The starting design is an antibody Fv that sits across loops and strands of a Staphylococcus YxeA family protein. All structures and binding effects described here are computed predictions, and none has been measured.

Target sequence: MIKKETSYAIVKLNTQYYQDLSIYSKQGEKRSYKVSFNGYNPSEQYVKLKHKGTYVEHIEYISKQSFPSLK

Starting design: VH: QVQLVQSGAEVKKPGASVKVSCKASGYTFTQSLFHWVRQAPGQGLEWMGRIILKINNIKYAPRLQDRVTMTRDTSTSTVYMELSSLRSEDTAVYYCARESVSTFGEYWGQGTTVTVSS VL: DVVMTQSPLSLPVTLGQPASISCKSSQSLQESDGFKLLHWFQQRPGQSPRRLIYKVSSLDSGVPDRFSGSGSGTDFTLKISRVEAEDVGVYYCMQKGWYNSTFGQGTRLEIK

Computed backbone of the complex, before any changes:
Amino acid sequence: MIKKETSYAIVKLNTQYYQDLSIYSKQGEKRSYKVSFNGYNPSEQYVKLKHKGTYVEHIEYISKQSFPSLK
Amino acid sequence: QVQLVQSGAEVKKPGASVKVSCKASGYTFTQSLFHWVRQAPGQGLEWMGRIILKINNIKYAPRLQDRVTMTRDTSTSTVYMELSSLRSEDTAVYYCARESVSTFGEYWGQGTTVTVSS
Amino acid sequence: DVVMTQSPLSLPVTLGQPASISCKSSQSLQESDGFKLLHWFQQRPGQSPRRLIYKVSSLDSGVPDRFSGSGSGTDFTLKISRVEAEDVGVYYCMQKGWYNSTFGQGTRLEIK
């Protein structure tokens, strides 16, 4: 069974299709793989995602203050 | 594995309205964007508008904005397109198309034929 | 409105030969300009449209690698390296924008 995980990413303003994005743990550590997924809010940059490996199930746009400090 | 099922064909008189439904199955409905596209007989594709379900953000093609209304019903996983003040040039096949967060594909309904005859 | 202009509008091709379809926009479609994106669609006879390529050059799932897209700014191209019988149909480019989206007129691909 592939483990469900929570990760964080920064996306480009005014875009919808996020390709080969670096993703980070809650502790700000870069994961060893990239993900691709679709967005729906062009005004936001900070994304929290729930995923199984490279498969993104859900996303949530979050505030910069809620986004983890990247290492 | 069928993603989108549209309502059946309609025959309408000029001046009437038509409401086409597009029912989604499978994926989380609210993480989806839907487009409506129509195609008159022998003609190309015309984009009518789209709805972003999560934030209920709707945009219509400028040519149609006075006559088209798009709505949703999350309890039945259905989006609707209603076109009012029908004219003969509205005779077309009407398609819904869906994008979602978790898939990169774009899925299309089977089309709904609307015939406006005088 | 962004006007999308395709050429040719009719494209007869011999089986196994390459095909090329041009799409020009009335305004630049740079990706950094928000949701102004360029997609390519195929509509086989009697079928619903199908997206082949998104974001200029990215193939959708299940699309054969004989299809490719390229271009930037106002000039875009769809290529088929070797046309097969199943490729018969009409091809559309579309600019996708936040406020409005528009299709080209279509290019009918036929086997001669």

Numbering is sequential along each chain, and binder residues are marked heavy or light. At the centre, CDR-H3 hydrogen-bonds through its backbone to target N38. On one side, heavy I52 and K54 rest against target Y40, and heavy Q31 meets target H58. On the other, heavy E99 and light K96 hydrogen-bond to target Q16 and Y17, with further light-chain residues gathered around that tyrosine. Each design is built on, and compared with, the best so far, called the template.

Basically, light K55E pushes predicted binding sharply upward. In CDR-L2, the lysine only leans on target Y17, whereas the glutamate also touches target T15 and hydrogen-bonds to the backbone of Q16 and Y17. A carboxylate can accept bonds from backbone amides, which lysine cannot, and this probably outweighs some packing lost elsewhere. This design becomes the template.

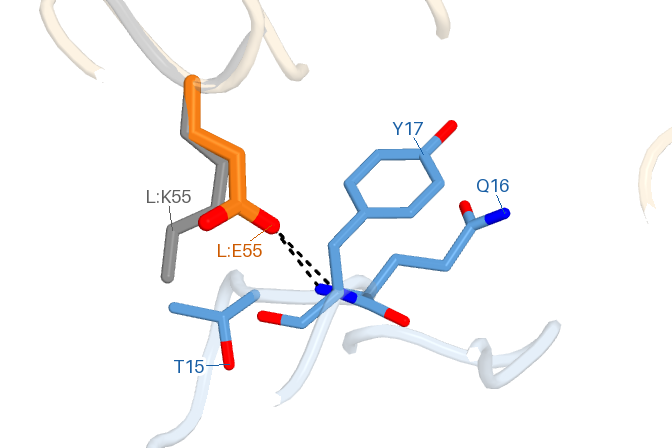
Light K55E beside target T15, Q16 and Y17, with the old side chain gray, the new one orange and target residues blue. In every panel, a dashed line is a polar contact in that particular model; a bond that most other predictions lack is treated as absent in the text.

For the binder in complex with the target, light E31L/F35N is predicted to reduce affinity greatly. Both positions lie in CDR-L1, where E31 has no steady contact and F35 lies against target S43. The variant cannot be placed reliably. Loss of the aromatic surface may matter, but neither mutation is tested alone.

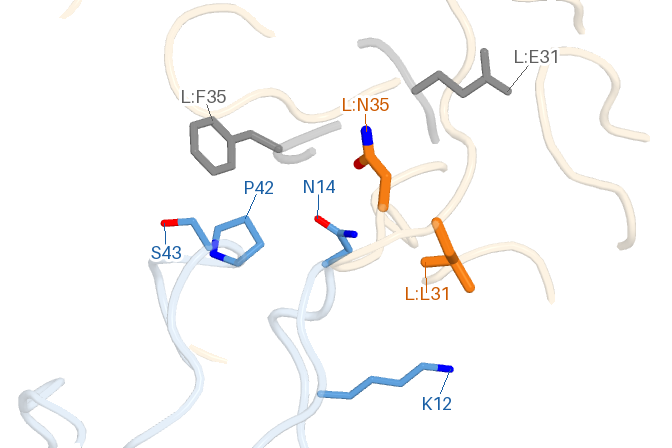
Light E31L/F35N, overlaid on the template pose, near target K12, N14, P42 and S43.

The computed outcome of heavy S102N is a strongly destabilized complex. This CDR-H3 serine contacts target Y55, and asparagine keeps that contact while adding a hydrogen bond to the same residue. The contacts do not explain the loss, and the template is kept.

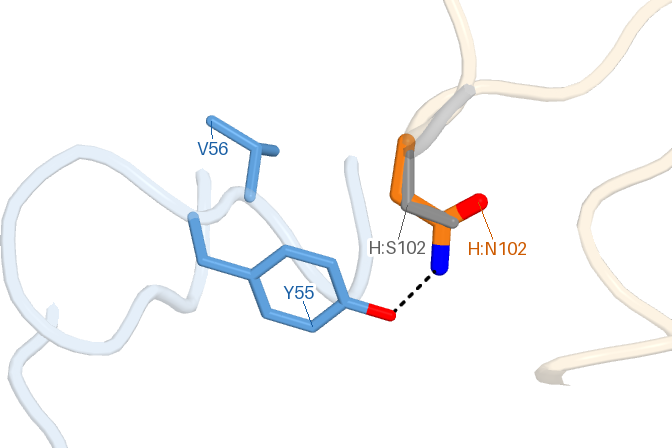
Heavy S102N beside target Y55 and V56.

Heavy I52F/E99D is flagged in the predictions as probably far looser than the template. In the template, heavy I52 in CDR-H2 touches target Y40, and heavy E99 in CDR-H3 hydrogen-bonds to target Q16 and Y17. No dependable pose emerges for the variant. Added bulk at one site, shorter reach at the other, or both could be responsible.

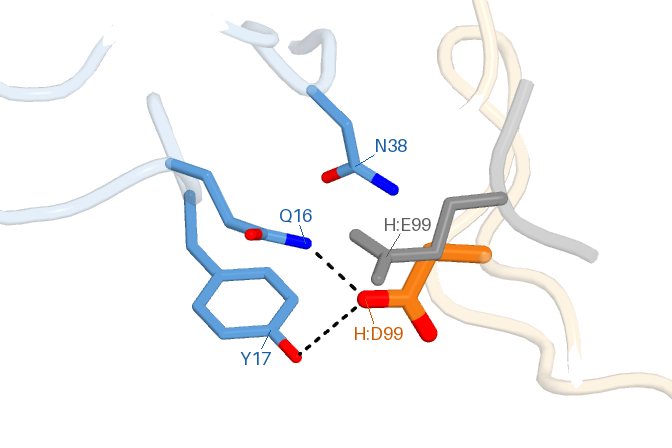
Heavy E99D with target Q16, Y17 and N38.

Consider heavy I52F alone, which greatly worsens modelled binding. The placement is again uncertain, so this mutation is damaging even with heavy E99 intact. Phenylalanine might seem a natural partner for target Y40, but its rigid ring may not fit the space that isoleucine fills.

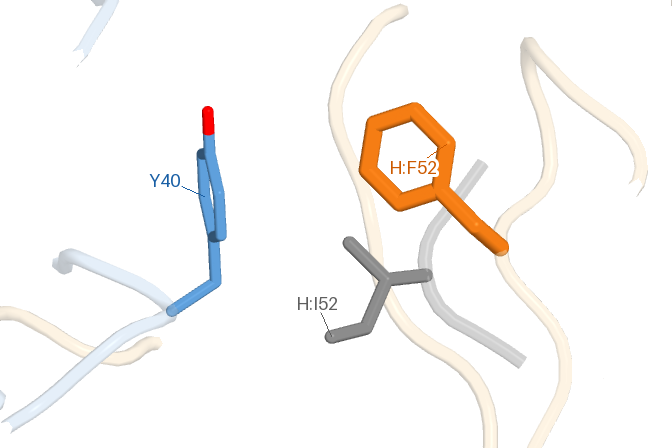
Heavy I52F, overlaid on the template pose, next to target Y40.

For heavy L33V, the predicted effect on binding is highly unfavorable. This CDR-H1 leucine only grazes target Q16 and Y40, yet with valine the complex has no well-defined arrangement. Such faint contacts explain little. The leucine may fill space between the two target patches or support neighbouring binder loops.

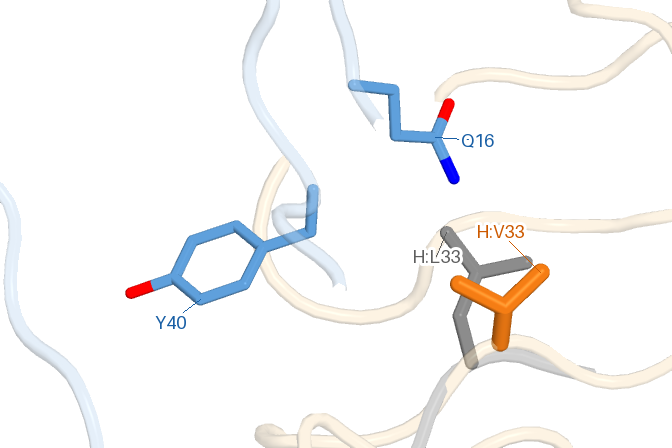
Heavy L33V with target Q16 and Y40.

Light F35L/E55Y pushes predicted binding steeply downward. The leucine loses the contact with target S43, and the tyrosine still touches target Y17 but gives up the glutamate's bonds to the target backbone. The binder shifts, bringing light W98 onto target Y40 and P42 while heavy E99 loses its hold on target Q16 and Y17. The new packing apparently cannot replace the polar network, although the blame cannot be divided between the mutations.

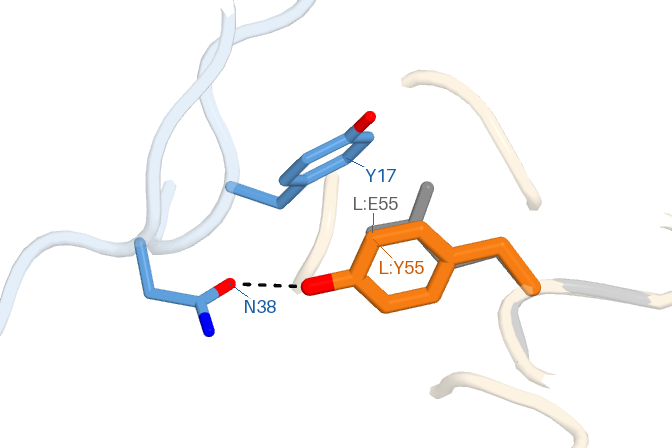
Light E55Y with target Y17 and N38, the template overlaid on the new pose.

In the modelled complex, heavy K54L/S100L is a strongly affinity-reducing change. In the template, heavy K54 in CDR-H2 lies against target Y40, and heavy S100 in CDR-H3 bonds through its backbone to target N38. The variant has no trustworthy pose. Either leucine could be ill suited to a site that held a polar residue.

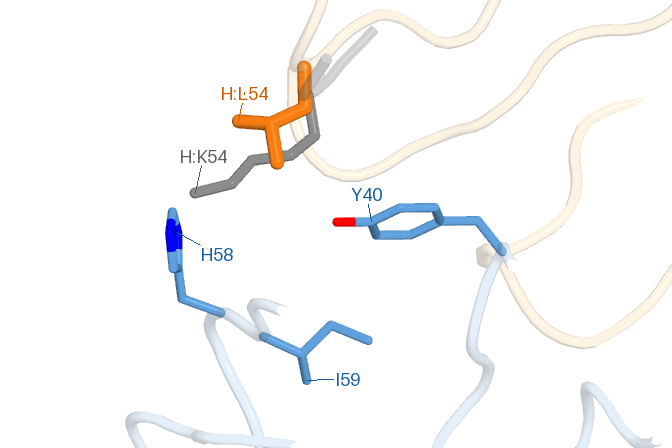
Heavy K54L, overlaid on the template pose, with target Y40, H58 and I59.

The expected outcome of heavy S100E is a less stable complex. The backbone hydrogen bond to target N38 survives, so the contacts offer no explanation. A larger, charged side chain may be harder to accommodate within CDR-H3, particularly next to heavy E99.

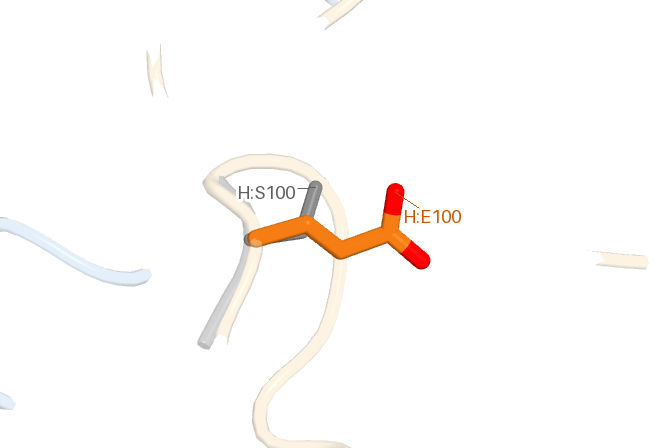
Heavy S100E, with no target residue close enough to be drawn.

Light L37I registers in the predictions as probably looser than the template. The CDR-L1 leucine sits against target Q16, whereas isoleucine only brushes target N14 and Q16. Branching closer to the backbone seems to spoil the fit, and a new hydrogen bond from heavy S102 to the backbone of target V56 does not compensate. The template still carries only light K55E.

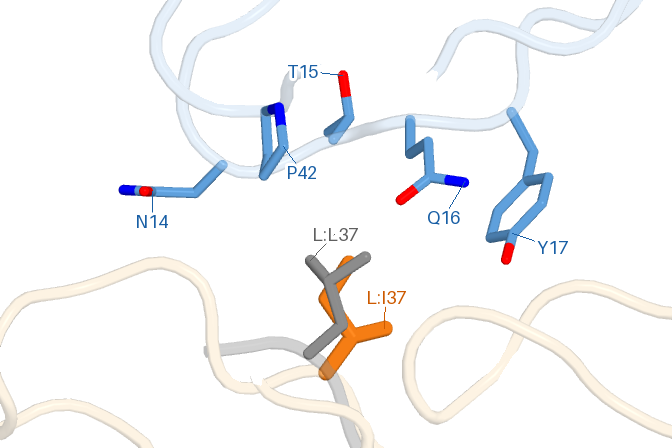
Light L37I among target N14, T15, Q16, Y17 and P42.

Consider heavy K54N/S102N, which greatly improves predicted binding. The asparagines keep their predecessors' contacts, with target Y40 and Y55 respectively. Elsewhere, heavy V101 gains packing against target F37, and heavy F104 leaves target Y17. Because heavy S102N alone does much harm on the same template, the gain appears to require heavy K54N, whether by itself or through the pairing. Subtle reseating of CDR-H3 may contribute. Both mutations join light K55E in the template.

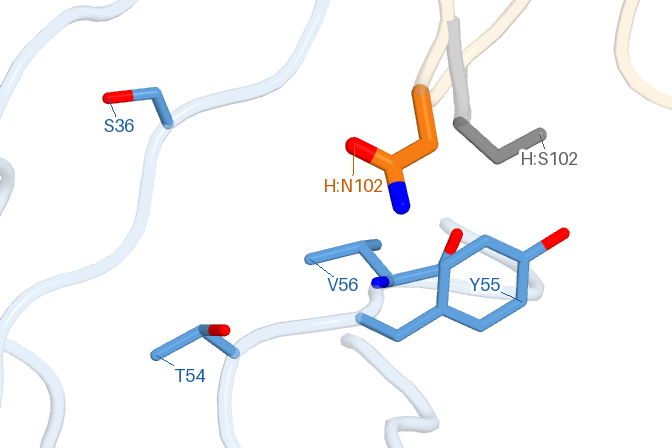
Heavy S102N with target S36, T54, Y55 and V56.

For the bound antibody, heavy N54V is computed to be a strongly affinity-reducing change. The asparagine contacts target Y40, while the valine variant cannot be positioned with confidence. As lysine also supports a defined pose here, the site may prefer a polar residue, or the loop may tolerate β-branching poorly.

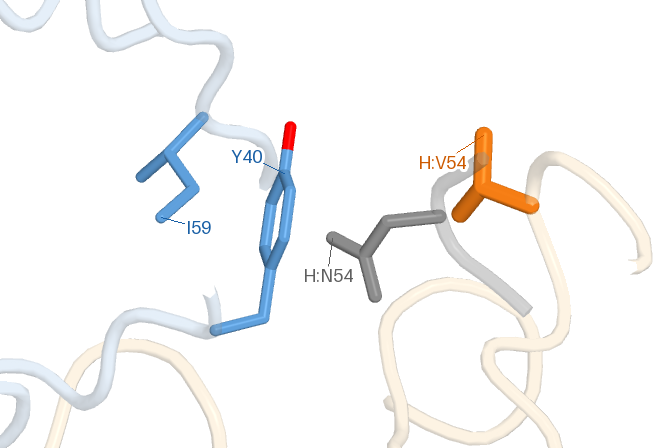
Heavy N54V, overlaid on the template pose, near target Y40 and I59.

The predicted outcome of heavy Q31R/E99D is severe destabilization of the complex. In the current template, heavy Q31 in CDR-H1 rests on target H58 and hydrogen-bonds both to it and to the backbone of target I59. Heavy E99 still holds target Q16 and Y17. Polar anchors on separate patches thus change together, and the resulting pose is too uncertain to show which matters more.

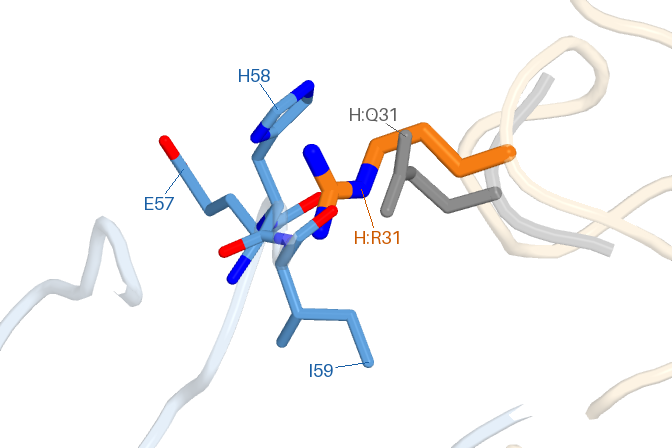
Heavy Q31R, overlaid on the template pose, with target E57, H58 and I59.

Heavy Q31S/light K96E is flagged as probably much looser in the modelled complex. No reliable pose is found. Serine is likely too short to reproduce the glutamine's bonds to target H58 and I59. In CDR-L3, glutamate replaces a hydrogen-bond donor to target Y17 and may repel heavy E99. The two effects are not separated.

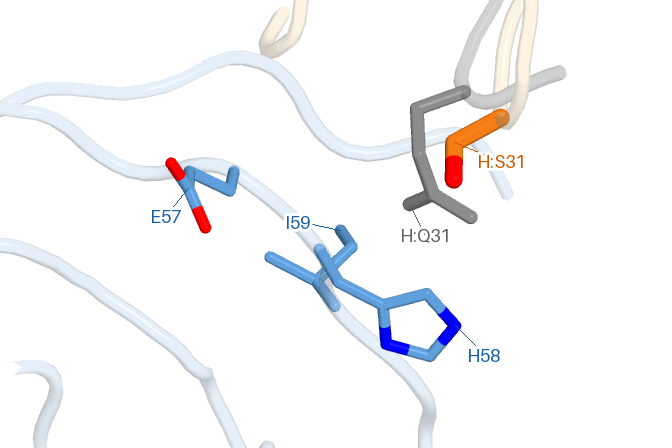
Heavy Q31S, overlaid on the template pose, with target E57, H58 and I59.

Consider heavy Q31R alone, which is expected to worsen binding greatly. It is enough by itself to leave the placement uncertain. Glutamine's amide both donates and accepts hydrogen bonds, whereas arginine's longer, charged side chain only donates, a plausible mismatch with target H58 and the backbone of I59.

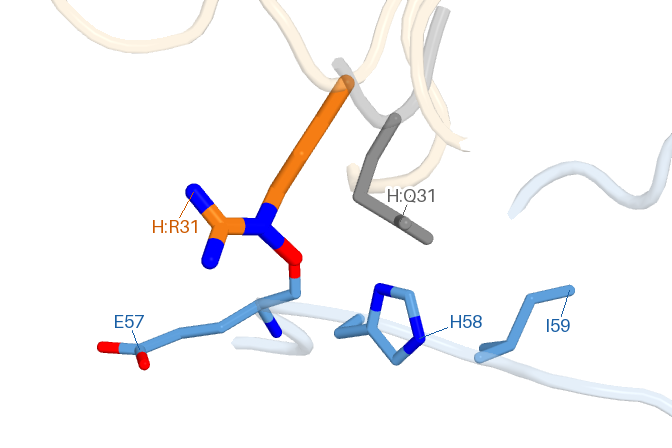
Heavy Q31R beside target E57, H58 and I59.

For heavy I52V/light E55L, the computed effect on binding is very unfavorable. The valine still reaches target Y40, while the leucine touches target Y17 and Q19 but cannot form the glutamate's hydrogen bonds. The binder shifts, gaining contacts around target Y40 and N41 as heavy V101 leaves target F37 and V56 and light F35 leaves target S43. The parallel with the design containing light E55Y suggests that the glutamate holds the pose, though neither design isolates it.

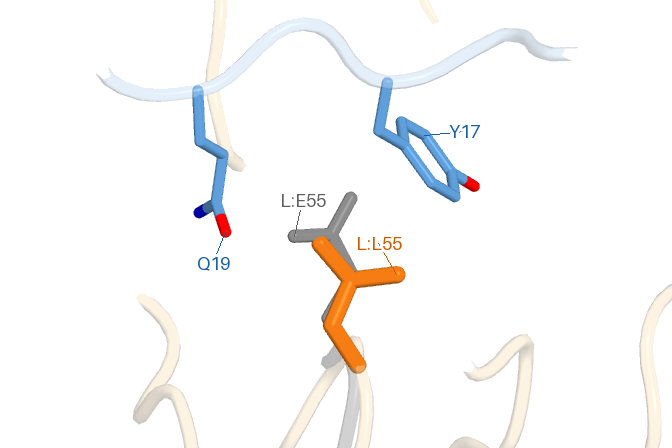
Light E55L with target Y17 and Q19, the template overlaid on the new pose.

Heavy E99D alone pushes predicted binding far downward. The glutamate hydrogen-bonds to target Q16 and Y17 and also lies against the tyrosine, but with aspartate no dependable pose remains. The charge is the same and the side chain is one methylene shorter, so reach appears essential. This mutation could account for the losses in both earlier pairs containing it, although its partners are also harmful alone.

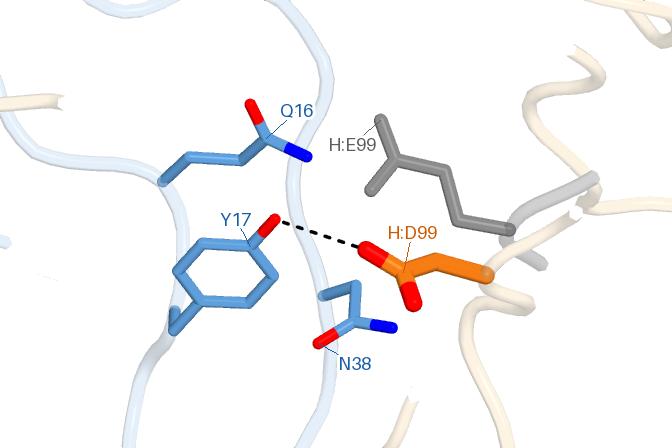
Heavy E99D beside target Q16, Y17 and N38.

The best design overall carries light K55E and heavy K54N/S102N. It has a confidently modelled interface and is predicted to bind far better than the starting design.

Final design: VH: QVQLVQSGAEVKKPGASVKVSCKASGYTFTQSLFHWVRQAPGQGLEWMGRIILNINNIKYAPRLQDRVTMTRDTSTSTVYMELSSLRSEDTAVYYCARESVNTFGEYWGQGTTVTVSS VL: DVVMTQSPLSLPVTLGQPASISCKSSQSLQESDGFKLLHWFQQRPGQSPRRLIYEVSSLDSGVPDRFSGSGSGTDFTLKISRVEAEDVGVYYCMQKGWYNSTFGQGTRLEIK

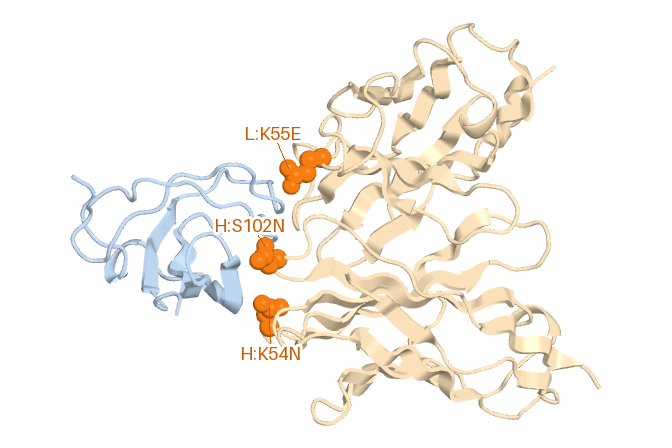
The whole final complex, with the target pale blue, the binder pale orange and side chains that differ from the start as orange spheres.

Against this target, the predictions favor a polar network around target Q16 and Y17. It comprises a glutamate at light 55 to bond with the loop's backbone, a full-length glutamate at heavy 99, and light R51 and K96 as hydrogen-bond partners for the tyrosine. Nearby, leucine is preferred to isoleucine at light 37, and light F35 covers target N14, P42 and S43, although its contribution is never isolated. At the centre, the favored CDR-H3 keeps its backbone bonded to target N38, with a small serine at heavy 100 and the hydrophobic heavy V101 against target F37, V56 and I59.

Around target Y40, the predictions favor the moderate aliphatic bulk of heavy L33 and I52, together with asparagine at heavy 54. Asparagine at heavy 102, against target Y55, is supported only alongside heavy N54. Target H58 and I59 are best met by the neutral amide of heavy Q31. The changes to avoid are shortening or removing the polar anchors, and introducing phenylalanine at heavy 52, arginine at heavy 31, glutamate at heavy 100, or β-branched residues at heavy 33, heavy 54 and light 37.